# Fitting a helical minibinder to a DUF7344 domain

The chemical problem at this site is that grease and charge lie side by side. The target, a DUF7344 domain-containing protein from Halalkalicoccus, presents a leucine-rich helical surface bordered by arginines and acidic residues. A binder has to cover the hydrocarbon without stranding the charges away from water or a partner.

The target sequence: MGTKTGSSTPAATEEAPSDLDIALRTLAKPQRRFVLERMCEHGGPIDATDLAAAIAAADSDGAAIEDSDRVLRSLRHIHLPKLTDAGLIEYDRVNETATPTEMGTQVLTSLAESLR

The starting design, a 74-residue minibinder: SSERERLIREFRRLQRIFKEAKERGDRNRAESALYEILAVFYEYLKRFGGPPPEERLKELFSRPPEDIEAFMEQ

Modelled complex:
Amino acid sequence: MGTKTGSSTPAATEEAPSDLDIALRTLAKPQRRFVLERMCEHGGPIDATDLAAAIAAADSDGAAIEDSDRVLRSLRHIHLPKLTDAGLIEYDRVNETATPTEMGTQVLTSLAESLR
Amino acid sequence: SSERERLIREFRRLQRIFKEAKERGDRNRAESALYEILAVFYEYLKRFGGPPPEERLKELFSRPPEDIEAFMEQ
């Protein structure tokens, strides 16, 4: 009966070191906060096209939100890549669907509750 | 050391922006500044492993946002 295999345990293999500072800076832009909020409200993987349509339909902040096509280009070229790089979402390129990560949901909801 | 100083300067700049935005009622700008203030705080903790250089930073991140105005006025 072998003793524990503790010597084989890598000491610093944390599955997602906290990049919370990067995530917070990424969410300093109101447009990206709005994008992540819509994804969290959806409750599951959302197509980039459907996300763009939801954003175009819900101009809640006085930002100039144009038609769905223009929003989709911004999502694909700017916001989804930045949110992905910050660890706030996961993006499935094959299906073109996006999902918030646990960190993305926690940051947004915790700080929103603190801000009211 | 120069990274520590950069983070402290960035924090002080963001505190001014937050205070000014709050005074103007500019909610989007105040919220954005707050996100950046918290980002600076967590970057500081990540790099240096200790409390922020000022006790006010520690207090800021441990209490509700409505208390931030009082904290920032000190």

All structures and binding effects here are computed rather than measured. Each mutant is compared with the parent sequence, meaning the best design at that point.

## 1. Y42P

The predicted verdict on Y42P is a severely impaired binder. Tyr42, in the binder's second helix, lies against the target's Leu20, Asp21 and Leu24, whereas the proline mutant has no reliable docked structure. Proline removes the aromatic ring and the backbone NH that a helix needs, so both packing and helix geometry may suffer.

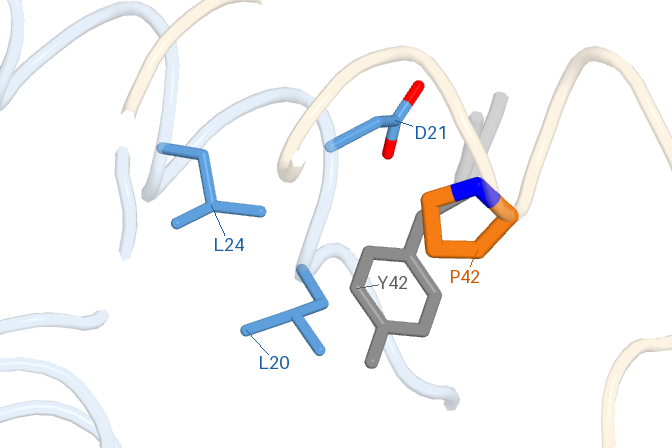
Y42P, superimposed on the parent pose, beside target Leu20, Asp21 and Leu24, with the old side chain gray, the new one orange and target residues blue. Each close-up shows one of several predicted models, with close polar atoms joined by dashes; the text counts only contacts that most of the models share.

## 2. L38H

After L38H, the binder is predicted to bind tighter. Histidine touches the same target residues as leucine, Leu24 and Leu111, so its partners alone do not explain the gain. Elsewhere, binder Phe61 now meets Leu111, while binder Glu31 comes close to the like-charged target Glu37. The flat imidazole may let the helices settle differently. This mutant becomes the parent sequence.

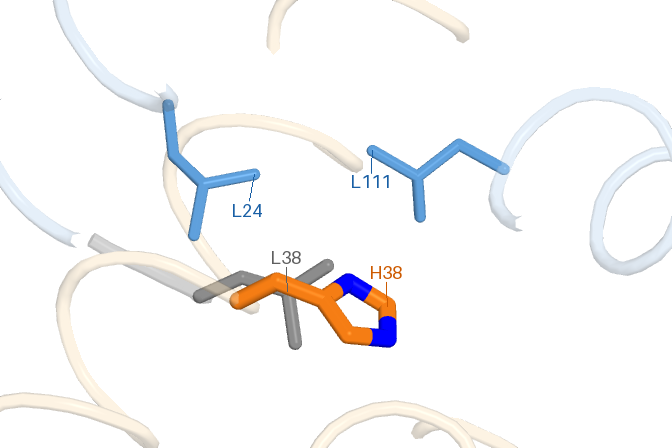
L38H with target Leu24 and Leu111.

## 3. L34K

L34K leaves the binder's modelled hold on the target much looser. Leu34, in helix 2, nestles against the target's Leu111, Ser114 and Leu115. Lysine keeps the latter two and hydrogen-bonds to the Ser114 backbone, but gives up Leu111, and binder Asn28 loses its backbone hydrogen bond to target Arg33. The new bond seems poor payment for putting a charge among leucines.

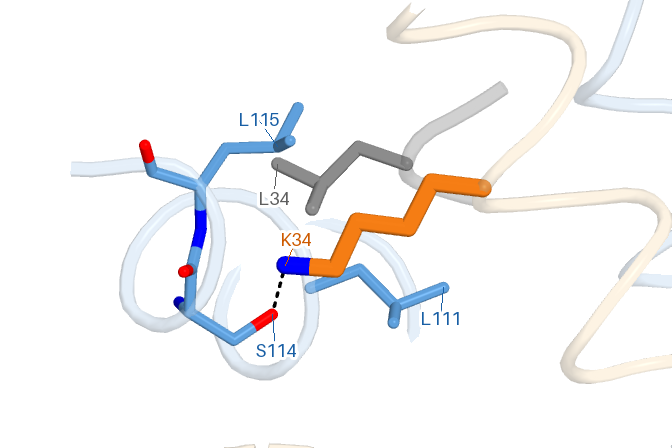
L34K with target Leu111, Ser114 and Leu115.

## 4. Y35V

In this model, Y35V appears to make the binder far worse at binding. Tyr35 extends from the middle of helix 2 to the target's Leu24, Leu27, Ala28, Arg33, Val107 and Leu111. Valine still meets the leucines and the alanine but falls short of Arg33 and Val107. It probably leaves empty much of the space the ring fills.

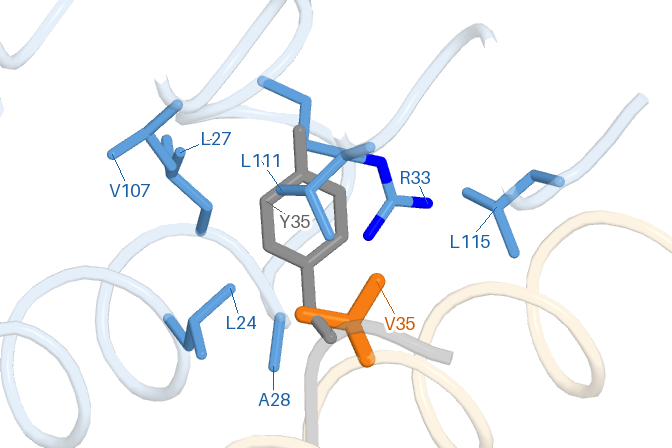
Y35V amid target Leu24, Leu27, Ala28, Arg33, Val107, Leu111 and Leu115.

## 5. H38I

For H38I, the prediction is an impaired binder. Where histidine spans the target's Leu24 and Leu111, isoleucine touches only Leu24. A salt bridge appears between binder Glu10 and target Arg25, without rescuing the mutant. Extra hydrophobicity seems to matter less here than reaching both target helices.

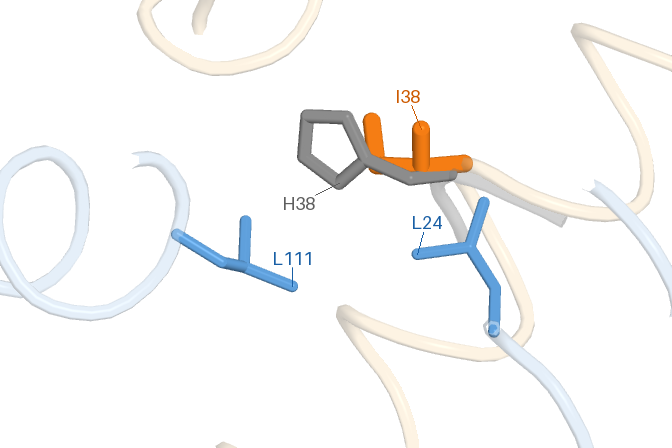
H38I with target Leu24 and Leu111.

## 6. H38V

With H38V, the model suggests the binder binds more loosely. Valine, like isoleucine, keeps target Leu24 and loses Leu111. Both branch at the beta carbon, placing bulk near the backbone, a shape that may be ill suited to bridging these leucines.

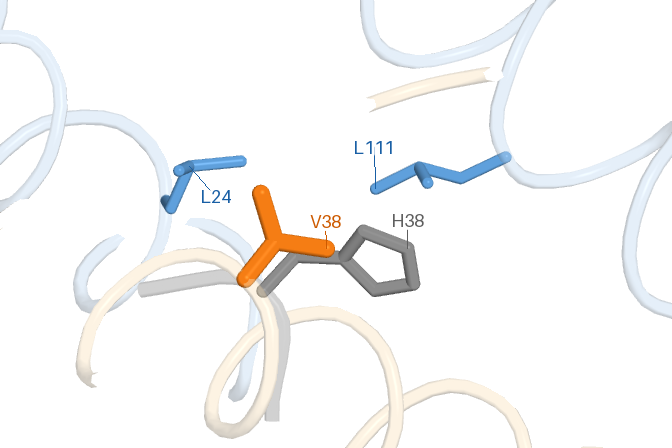
H38V with target Leu24 and Leu111.

## 7. E36Q

E36Q greatly loosens the predicted hold. Glutamate and glutamine both rest on target Ala28 from helix 2, yet the binder shifts its pose. That unchanged contact cannot account for the loss. The negative charge might help orient the binder near target Arg25, although Glu36 makes no salt bridge in the model.

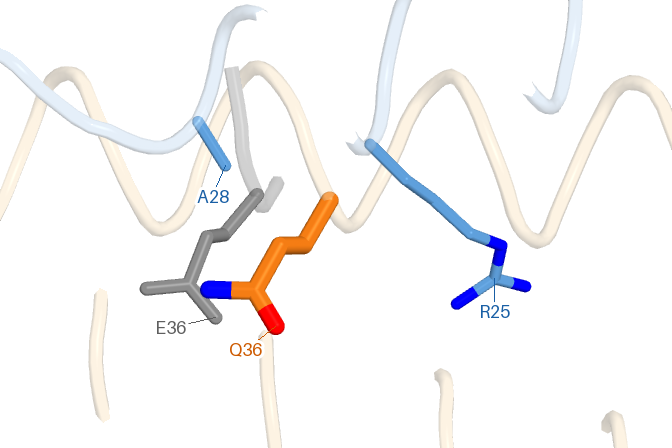
E36Q near target Arg25 and Ala28.

## 8. Y35E

In the calculation, Y35E leaves the binder much worse at binding the target. The tyrosine's broad packing, from target Leu24 across to Leu111, gives way to a complex that cannot be placed with confidence. A carboxylate among these leucines would presumably be costly to strip of water, even with target Arg33 nearby.

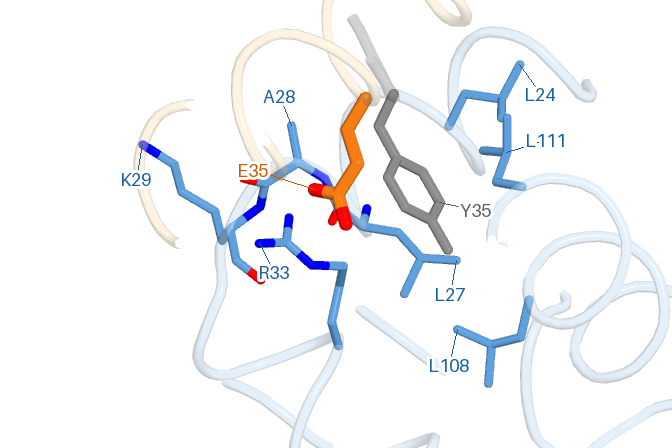
Y35E, superimposed on the parent pose, amid target Leu24, Leu27, Ala28, Lys29, Arg33, Leu108 and Leu111.

## 9. F61H

F61H comes out as an equivalent binder in the prediction. Phe61, in helix 3, leans on the target's Ser110 and Leu111; histidine only grazes Ser110, while binder Tyr42 picks up contact with target Leu24. Either the changes offset each other or the phenyl ring contributes little. The parent keeps Phe61.

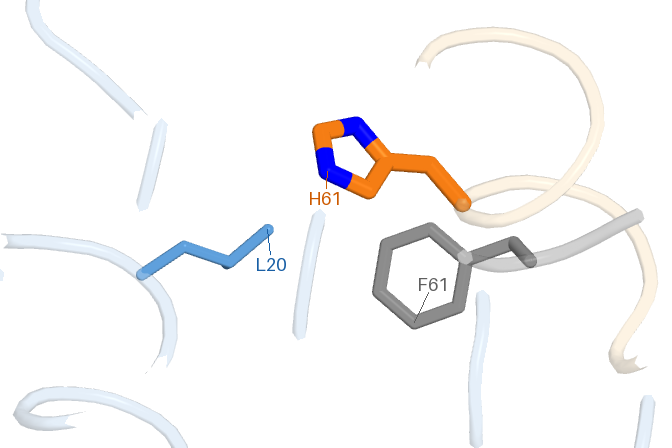
F61H near target Leu20, with the parent binder superimposed on the mutant's pose.

## 10. Y35W

After Y35W, the binder is expected to bind far more loosely. No dependable pose emerges, so we cannot say which of the tyrosine's contacts tryptophan might keep. The indole may simply be too large for the space between target Leu24, Leu27 and Leu111. Taken with valine and glutamate, this suggests a site particular about both size and chemistry.

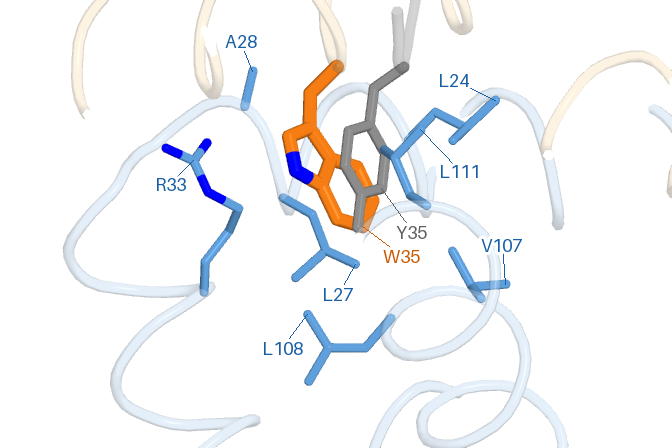
Y35W amid target Leu24, Leu27, Ala28, Arg33, Val107, Leu108 and Leu111.

## 11. S32D

S32D leaves the computed hold about as it was. Ser32, early in helix 2, hydrogen-bonds to the target's Arg33 and to the backbone of Ala28. Aspartate forms a salt bridge with Arg33 and touches Ala28 and Pro30, but loses the backbone bond. This looks like an even trade, and the parent retains serine.

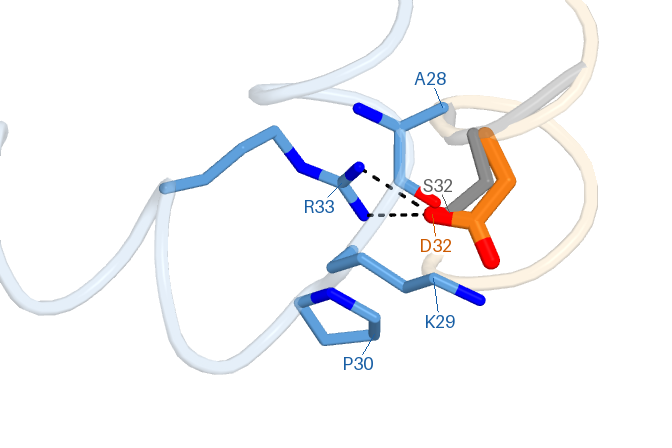
S32D with target Ala28, Lys29, Pro30 and Arg33.

## 12. F61L

In this model, F61L appears to make the binder better at binding. Leucine keeps the phenylalanine's contacts with target Ser110 and Leu111 and adds Leu20, Leu24 and Val107. Binder Arg63, in the following loop, also gains a backbone hydrogen bond to target Ser114. Though smaller, the branched side chain plausibly settles between the target helices more readily than a rigid ring. The parent sequence now carries His38 and Leu61.

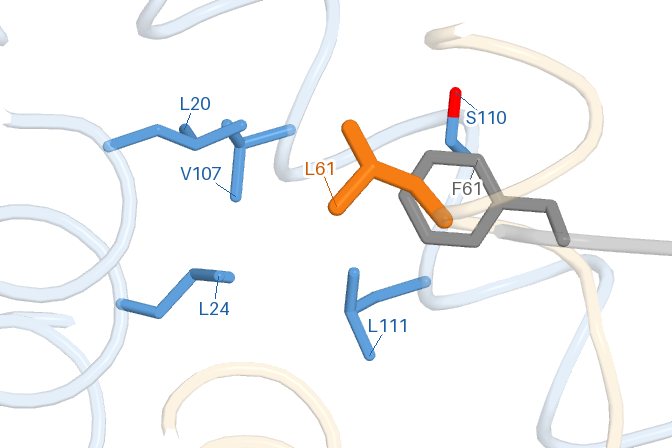
F61L with target Leu20, Leu24, Val107, Ser110 and Leu111.

## 13. H38D

The computed verdict on H38D is a badly impaired binder. Histidine's packing on target Leu24 and Leu111 is replaced by no convincing arrangement at all. Histidine is polar but can remain neutral, whereas aspartate would bring a short, charged side chain against the leucines. Tolerance of the one apparently does not extend to the other.

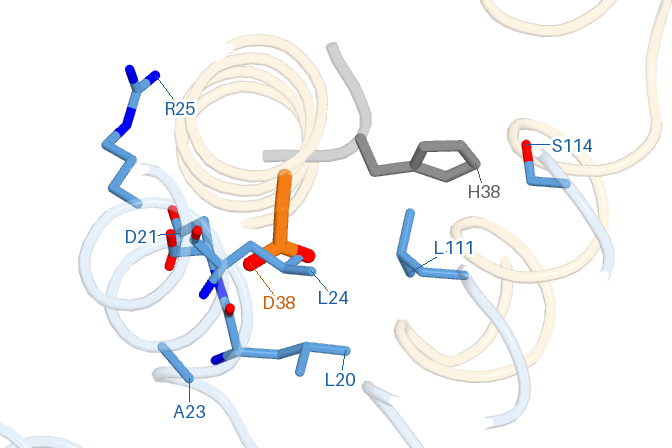
H38D, superimposed on the parent pose, near target Leu20, Asp21, Ala23, Leu24, Arg25, Leu111 and Ser114.

## 14. N28Q

After N28Q, the binder is predicted to bind much as before. At the start of helix 2, either amide touches target Pro30, and the backbone hydrogen bond to Arg33 persists, though binder Ser32 loses its packing against target Ala28. A bond made through the main chain is plausibly indifferent to an extra methylene. Asn28 stays.

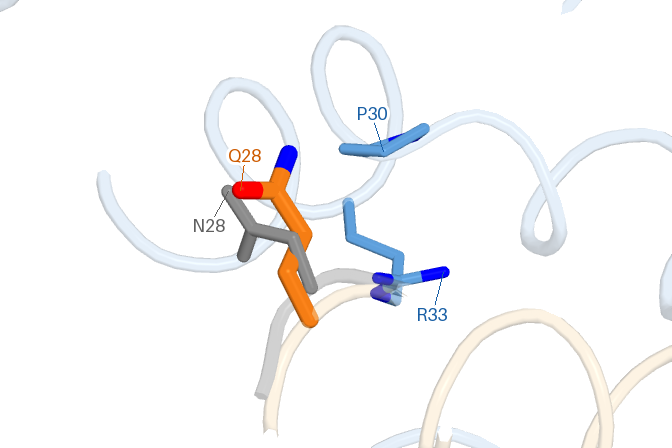
N28Q with target Pro30 and Arg33.

## 15. V40Q

V40Q leaves the modelled hold looser. Valine and glutamine alike only brush target Arg25, so the interface offers no clear explanation. Val40 may matter more for supporting helix 2 within the binder's own fold.

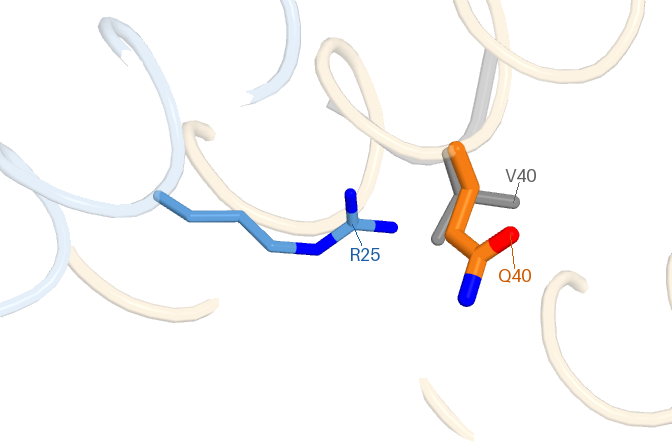
V40Q near target Arg25.

## 16. L61V

In the model, L61V appears to make the binder worse at binding. Valine retains target Ser110 and Leu111 but no longer reaches Leu20, Leu24 or Val107. Target Ser114 also loses its packing with binder Leu34 and its backbone hydrogen bond with binder Arg63. Valine is probably too short, making leucine's advantage over the rings a matter of shape rather than mere smallness.

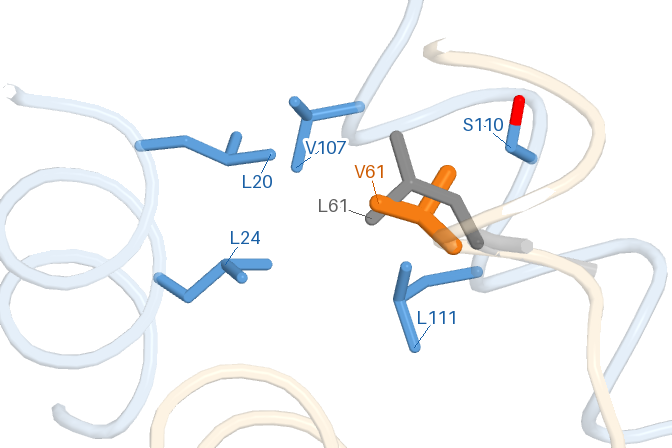
L61V with target Leu20, Leu24, Val107, Ser110 and Leu111.

## 17. E43W

For E43W, the prediction is a greatly impaired binder. Glu43, late in helix 2, forms a salt bridge with target Arg25 while sitting close to the like-charged Asp21. The tryptophan mutant cannot be docked with any certainty. Losing the ion pair and adding bulk at this charged edge likely outweigh any relief of repulsion.

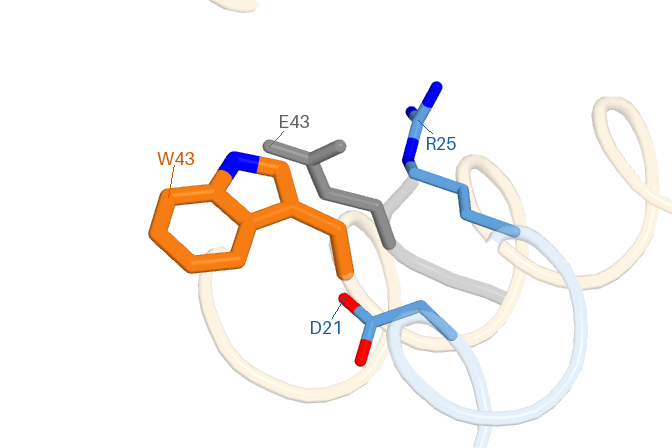
E43W, superimposed on the parent pose, beside target Asp21 and Arg25.

## What this target wants from a binder

The best design carries L38H and F61L. It is predicted to bind far better than the start, with a confidently modelled interface.

The final sequence: SSERERLIREFRRLQRIFKEAKERGDRNRAESALYEIHAVFYEYLKRFGGPPPEERLKELLSRPPEDIEAFMEQ

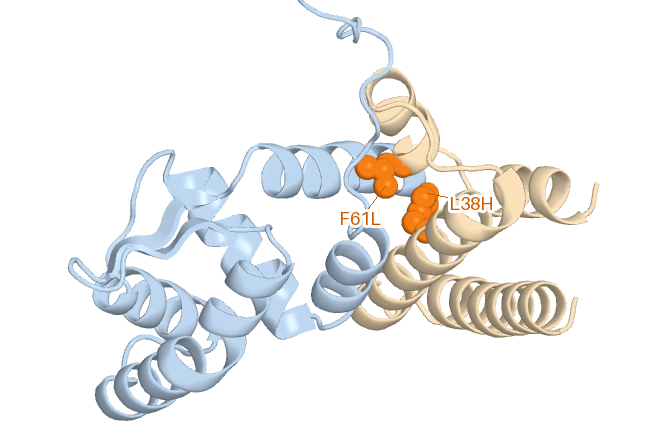
The final complex, with the target pale blue, the binder pale orange and the side chains that differ from the start as orange spheres.

The predictions favor uncharged, well-fitted side chains over the target's Leu24, Leu111 and their neighbours. On the binder, helix 2 carries most of this interface, with leucine at 34, tyrosine at 35 and histidine at 38, which reaches both target helices. Helix 3 adds a leucine at 61, which fits better than a ring or a shorter branch.

Around that core, the predictions favor keeping the acids Glu36 and Glu43, the latter paired with target Arg25, along with Tyr42 and Val40. Binder Glu31 and Lys46 form salt bridges with target Arg33 and Asp21, though neither was varied. Positions 28 and 32 tolerate the modest polar swaps tried.

The models argue against lysine at 34, acids at 35 or 38, beta-branched residues at 35, 38 or 61, tryptophan at 35 or 43, and proline within the main binding helix.